Engineer: The binder covers a patch of helices and adjoining loops on the citrate lyase acyl carrier protein from Desulfovibrio.

The target sequence, possibly one domain of the protein: MSARISALAGTLESNDILITISSVDGGANSVSLSSIVINQFGPAIRAVIDQCLASSGLSGVEVTAQDKGALECTIKARMETAIARYKEKM

The starting minibinder, 87 residues long: QSAQDYMSVIIYKVGQLEKDDDKAFDKIMKIFKKYFPKEYEERKNLLGNKKRMKFQIKIFDNNKKILEELEKRVKSKIDFDKIIAEN

Predicted structure:
Amino acid sequence: MSARISALAGTLESNDILITISSVDGGANSVSLSSIVINQFGPAIRAVIDQCLASSGLSGVEVTAQDKGALECTIKARMETAIARYKEKM
Amino acid sequence: QSAQDYMSVIIYKVGQLEKDDDKAFDKIMKIFKKYFPKEYEERKNLLGNKKRMKFQIKIFDNNKKILEELEKRVKSKIDFDKIIAEN
Repeated sequence: MSARISALAGTLESNDILITISSVDGGANSVSLSSIVINQFGPAIRAVIDQCLASSGLSGVEVTAQDKGALECTIKARMETAIARYKEKM
Repeated sequence: QSAQDYMSVIIYKVGQLEKDDDKAFDKIMKIFKKYFPKEYEERKNLLGNKKRMKFQIKIFDNNKKILEELEKRVKSKIDFDKIIAEN
């Protein structure tokens, strides 16, 4: 199992969020978030991402999220799609 | 609990009923201002364009499970059909 897996969902367009999920060797999951509204809504956005990732059952992944103003339902949609695409490659 | 859930459902329902984008947008903003005034003021720059309205409708159209879960959670608390009909 030496192949790297990655999957993404979303775009960098206004109102969207780009989610990238990549395999890492061992270790815990990690999340990196950037957002145009990080100061006001960063904790709320991060909580949605963390919840989706926890519900996925994935381990040993790095999630990078680049938010351009997505509402919570959009964040969930992109996370679920990225997770599904990642799992298809496992 | 965030008001985003109620606002997202309103965007979708008005967008399904009113196909004229200008009329749909005006109706959505009128409802947000009347029923969610604090959230409207906080987010009006993010919510205040037709591109966001249309993008949000597309998200729900492509992710019906998320819409269904959201509607179940919010319909027990707010009668959206009544609010939309009144405005």

How do they meet?

Analyst: Mainly through the binder's fourth helix, which lies across the target's loop residues Asn15 and Leu71 and its helix from Cys73 to Glu80. Binder helices one and three also contribute. All structures and outcomes here are computed, not measured.

Engineer: The first step changes arginine 43 to glutamine, glutamine 56 to aspartate and isoleucine 66 to leucine. The originals touch target Phe41, Leu71 and the helix around Ala77, respectively. What happens?

Analyst: The variant ranks far lower, with no reliable placement on the target. Putting a charge beside the target's nonpolar Leu71 may be costly, but no substitution is isolated.

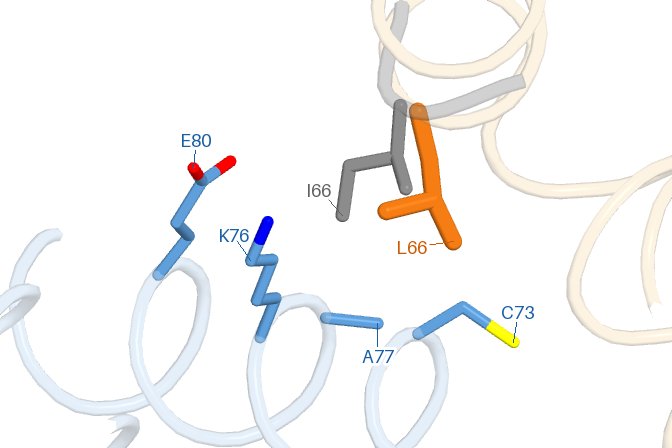
Isoleucine 66 to leucine near target Lys76, Ala77 and Glu80, with the old side chain gray, the new orange and target residues blue. The close-ups each come from a single predicted structure, whose polar contacts are dashed; a bond that most other predictions lack is treated as absent in the text.

Engineer: What about lysine 51 to glutamine with arginine 52 to lysine? Lys51 grazes target Asn15; Arg52 hydrogen-bonds to target Asn15 and the Gly69 backbone.

Analyst: Binding is far less likely, by the model, and the pose is unresolved. Lysine keeps the charge but may not reproduce arginine's spread of hydrogen bonds.

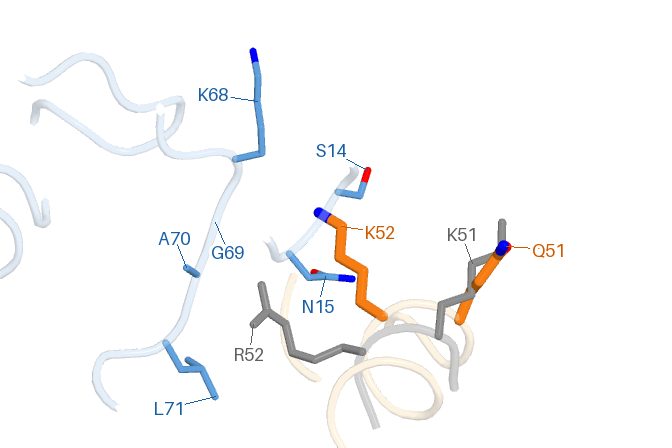
Arginine 52 to lysine and lysine 51 to glutamine near target Asn15 and Gly69.

Engineer: Next come leucine 17 to glutamate, outside the interface in helix one, and phenylalanine 60 to aspartate, where the ring rests on target Cys73.

Analyst: The pair is predicted to be very harmful. No dependable pose emerges; both trade hydrophobic groups for charges, possibly disturbing the fold or the interface.

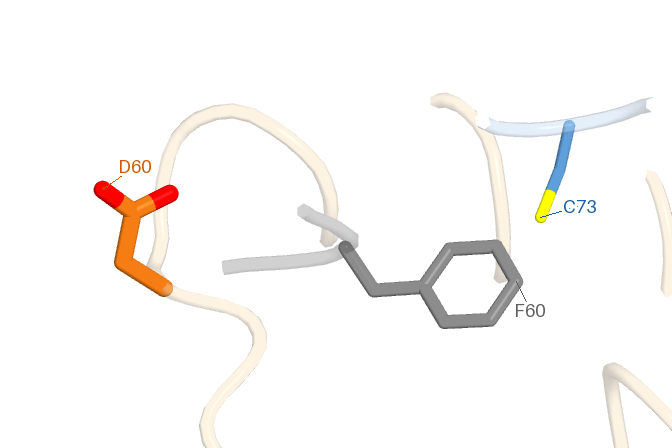
Phenylalanine 60 to aspartate beside target Cys73.

Engineer: And arginine 43 to isoleucine with arginine 52 to histidine, at the contacts with target Phe41 and Asn15?

Analyst: That ranks lower, and its placement is uncertain. Histidine may be too short for Arg52's hydrogen bonds.

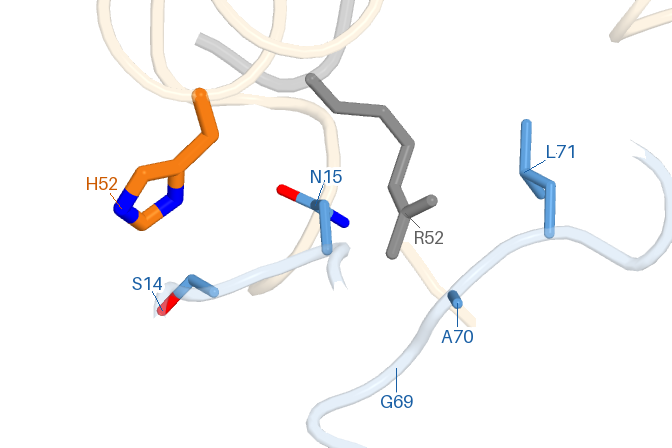
Arginine 52 to histidine near target Asn15, Gly69 and Leu71.

Engineer: Consider serine 8 to asparagine, arginine 52 to glutamate and phenylalanine 55 to leucine. Ser8 brushes target Leu71, Arg52 bonds to target Asn15, and Phe55 lies against target Asn15, Asp16 and Thr74.

Analyst: A much weaker binder is expected, with no settled pose. Glutamate cannot donate arginine's hydrogen bonds, which plausibly contributes.

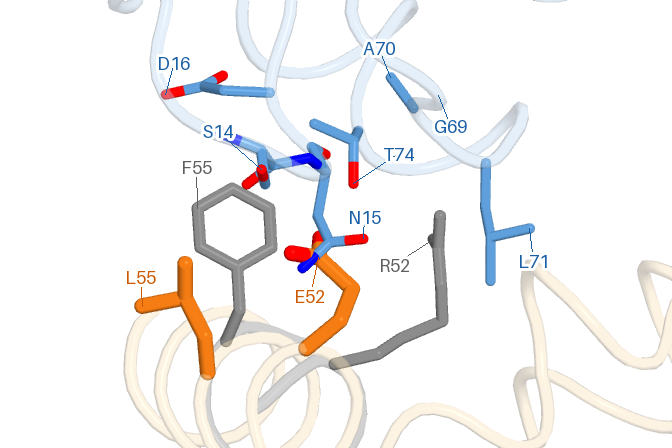
Arginine 52 to glutamate and phenylalanine 55 to leucine near target Asn15 and Asp16.

Engineer: What of glutamine 4 to isoleucine with phenylalanine 55 to asparagine? Gln4 touches target Leu71 and bonds to the Glu72 backbone; Phe55 covers target Asn15 and Asp16.

Analyst: This ranks far higher and replaces the starting design as the baseline. The binder shifts: Ile4 meets target Leu71 and Glu72, Asn55 only grazes target Ser14, and Gln56 and Ile59 settle against target Asn15. Arg52 switches its backbone partner to target Lys68. Removing a bulky ring from this polar loop may permit a better fit, though Ile4 could share the credit.

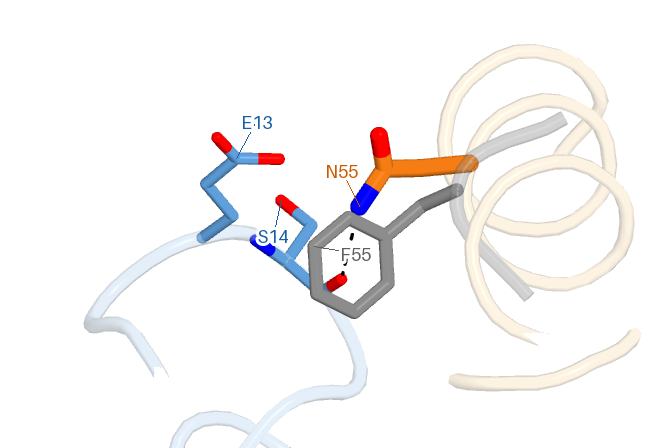
Phenylalanine 55 to asparagine near target Glu13 and Ser14.

Engineer: From there, arginine 43 to glutamate and glutamate 69 to lysine? Arg43 leans on target Phe41, and Glu69 forms a salt bridge with target Lys76.

Analyst: Together they are predicted to be very harmful, leaving no trustworthy pose. Lys69 may turn attraction into repulsion.

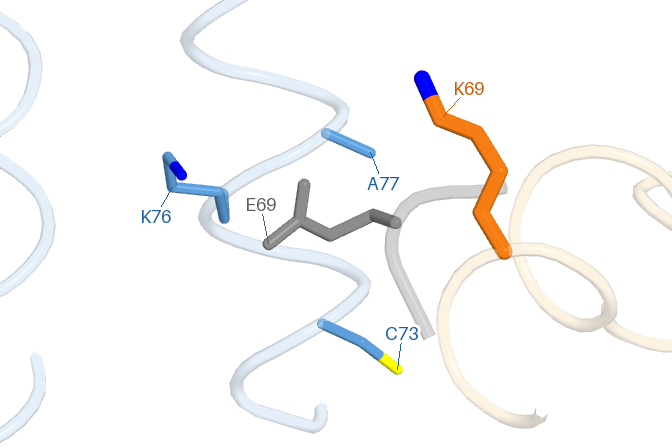
Glutamate 69 to lysine near target Cys73 and Lys76.

Engineer: Take arginine 43 to glycine, leucine 46 to aspartate and asparagine 63 to tyrosine. The originals contact target Phe41, Val37 and Arg78, respectively.

Analyst: The design ranks far lower and cannot be placed reliably. Helix three probably loses its nonpolar contacts, and glycine may loosen it.

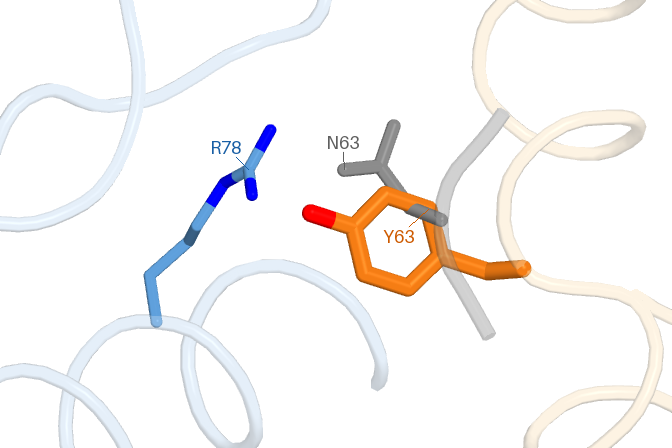
Asparagine 63 to tyrosine beside target Arg78.

Engineer: How about leucine 46 to tyrosine, against target Val37, and asparagine 55 to leucine, just reaching target Ser14?

Analyst: By the model, it is much less likely to bind. The geometry is unclear, but tyrosine may crowd its site, and leucine returns a hydrophobic group to the polar loop.

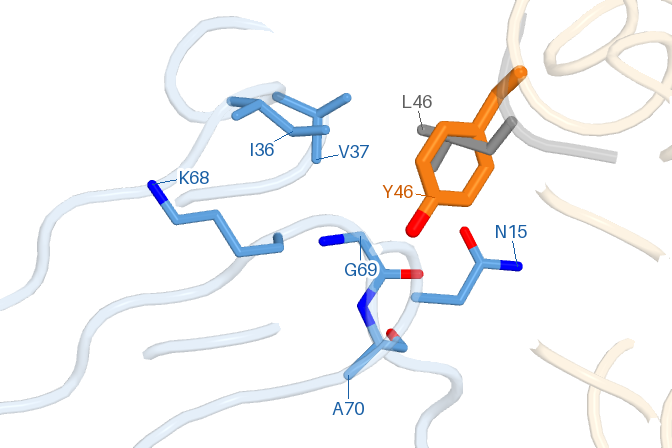
Leucine 46 to tyrosine near target Ile36, Val37 and Gly69.

Engineer: And glutamate 42 to leucine with leucine 46 to proline? Glu42's backbone bonds to target Gln40, while Leu46 sits on target Val37.

Analyst: This is expected to be a far weaker binder, without a convincing pose. Proline lacks a backbone hydrogen-bond donor and may distort helix three.

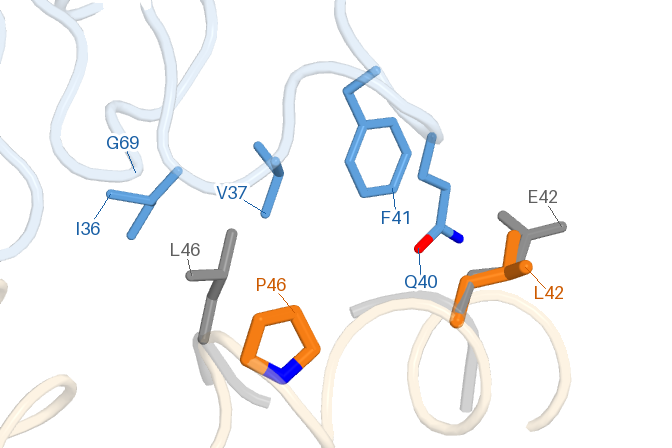
Leucine 46 to proline and glutamate 42 to leucine near target Val37 and Gln40.

Engineer: The next step is isoleucine 4 to asparagine and glutamine 56 to asparagine. Both originals touch target Leu71, and Gln56 also meets target Asn15.

Analyst: It ranks far below the baseline. No firm placement results; short, polar asparagines may cover the target's leucine poorly.

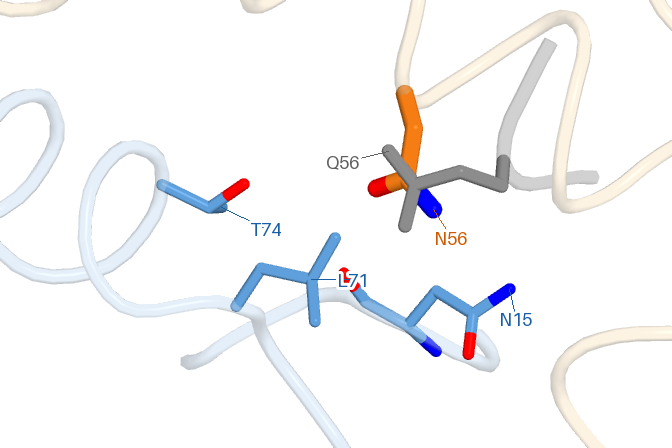
Glutamine 56 to asparagine near target Asn15 and Leu71.

Engineer: What about arginine 43 to glutamine, on target Phe41, with arginine 52 to glycine, where arginine bonds to target Asn15 and Lys68?

Analyst: The combination is predicted to be very harmful. Gln43 keeps its contact, but Gly52 loses both hydrogen bonds and Ile4 leaves target Leu71. That suggests position 52 is the larger problem.

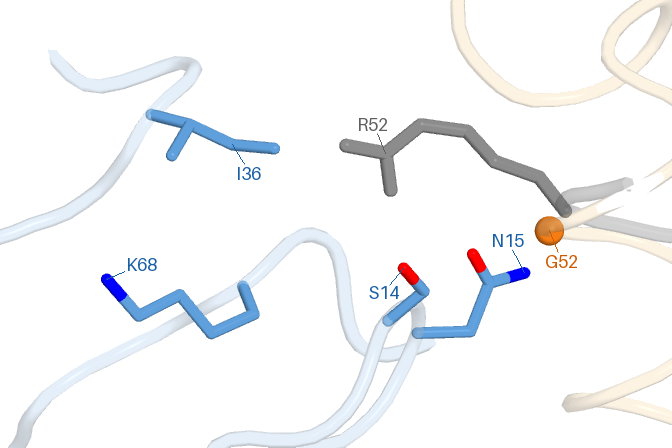
Arginine 52 to glycine near target Asn15 and Lys68.

Engineer: Then asparagine 45 to aspartate and arginine 73 to glutamate? Asn45, in helix three, has no steady target contact; Arg73 touches target Cys73 and forms a salt bridge with target Glu72.

Analyst: This ranks higher, and both enter the baseline. Neither new residue holds a target contact. Elsewhere, Leu46's backbone bonds to target Asn15 and Leu47 reaches target Leu71, while other contacts disappear. The contacts offer no clear explanation.

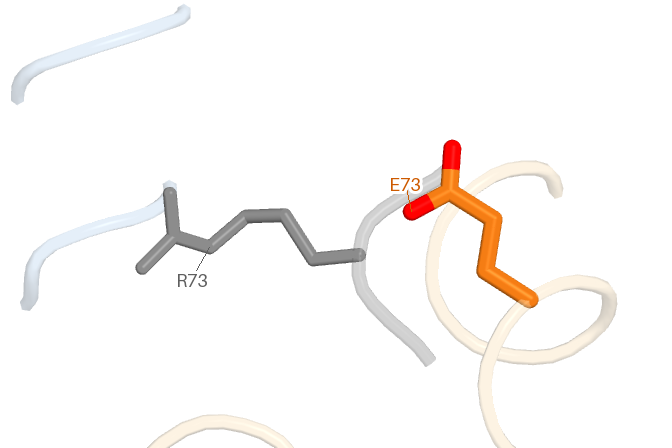
Arginine 73 to glutamate, with no target residue close enough to draw.

Engineer: Next are asparagine 63 to isoleucine, isoleucine 66 to methionine and glutamate 73 to arginine. Asn63 skims target Ala77 and Arg78, Ile66 touches target Ala77, and Glu73 has no steady partner.

Analyst: A stronger binder is expected, and all three carry forward. Ile63 nestles against target Thr74 and Ala77, Met66 spans target Cys73, Lys76 and Ala77, and Asn62 gains a hydrogen bond to target Arg78. Broader hydrophobic coverage of this helix may outweigh placing Arg73 near the target's positive Lys76.

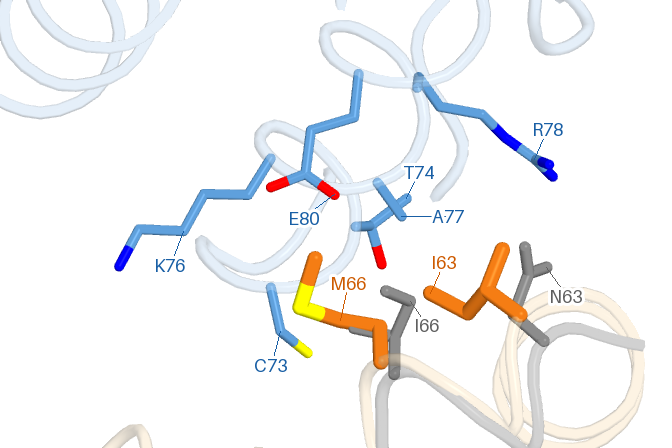
Isoleucine 66 to methionine and asparagine 63 to isoleucine near target Cys73, Thr74 and Ala77.

Engineer: And isoleucine 11 to phenylalanine, isoleucine 59 to histidine and asparagine 62 to glutamate? Ile11 grazes target Leu71, Ile59 covers target Asn15 and Asp16, and Asn62 bonds to target Arg78.

Analyst: That ranks far lower. His59 adds a hydrogen bond to target Ser14's backbone and Glu62 forms a salt bridge with target Arg78, but Glu62 also approaches the target's negative Asp16. Phe11 makes no steady contact, Phe60 leaves target Leu71, and Met66 leaves target Cys73. Repulsion and lost packing may outweigh the new bonds.

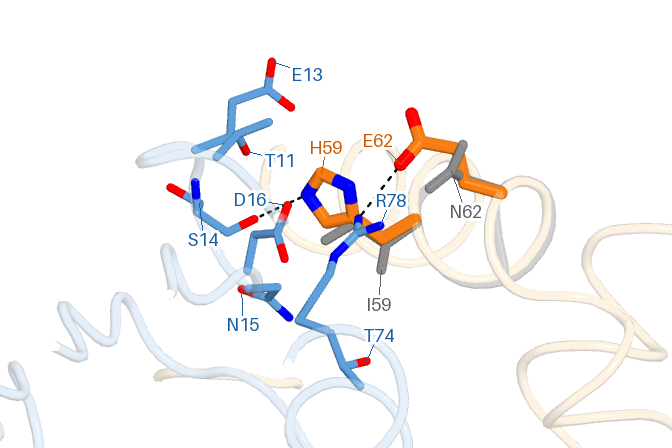
Isoleucine 59 to histidine and asparagine 62 to glutamate near target Ser14, Asp16 and Arg78.

Engineer: What of leucine 46 to alanine and leucine 67 to serine? Leu46 rests on target Val37 and Gly69, and Leu67 on target Cys73.

Analyst: Binding becomes less likely, by the model. Both smaller residues scarcely reach the target, and extra contacts from Ile59 and Ile63 apparently fail to compensate.

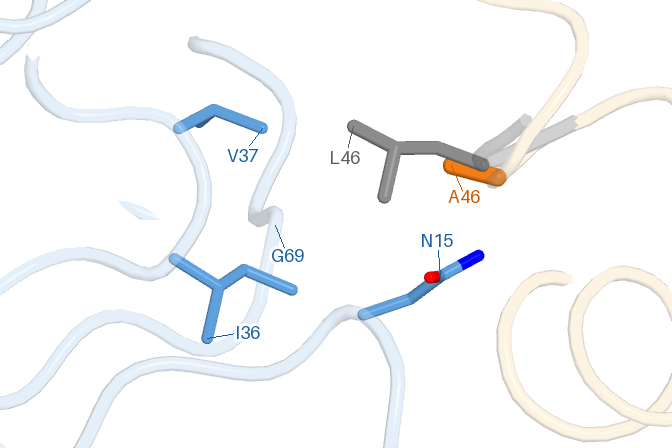
Leucine 46 to alanine near target Asn15, Val37 and Gly69.

Engineer: Which design ranks highest overall?

Analyst: The one carrying Ile4, Asp45, Asn55, Ile63 and Met66. It ranks far above the start, with a confidently predicted interface.

Its sequence: QSAIDYMSVIIYKVGQLEKDDDKAFDKIMKIFKKYFPKEYEERKDLLGNKKRMKNQIKIFDNIKKMLEELEKRVKSKIDFDKIIAEN

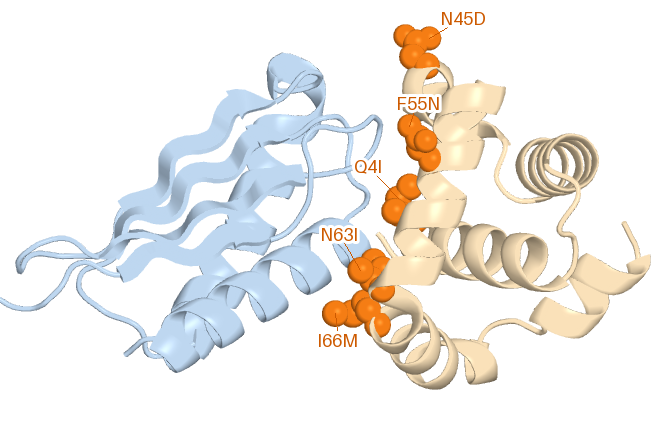
The final complex, target pale blue and binder pale orange, with side chains that differ from the start as orange spheres.

Engineer: So what does this target want from a binder?

Analyst: Substitutions come in groups, so individual preferences are inferred. The predictions favor hydrophobic side chains along the target's Leu71 to Ala77 stretch, supplied by binder Phe60, Ile63, Met66 and Leu67. They also favor Leu46 on target Val37 and Arg43 against target Phe41. Around target Asn15, they favor hydrogen bonds from Arg52 and Gln56, packing from Ile59, and a small polar residue at binder position 55. Neutral Asn62 suits target Arg78.

They disfavor replacing Arg52, even with lysine, shrinking or charging the hydrophobic contacts, putting proline or tyrosine at binder position 46, and adding negative charge beside target Asp16.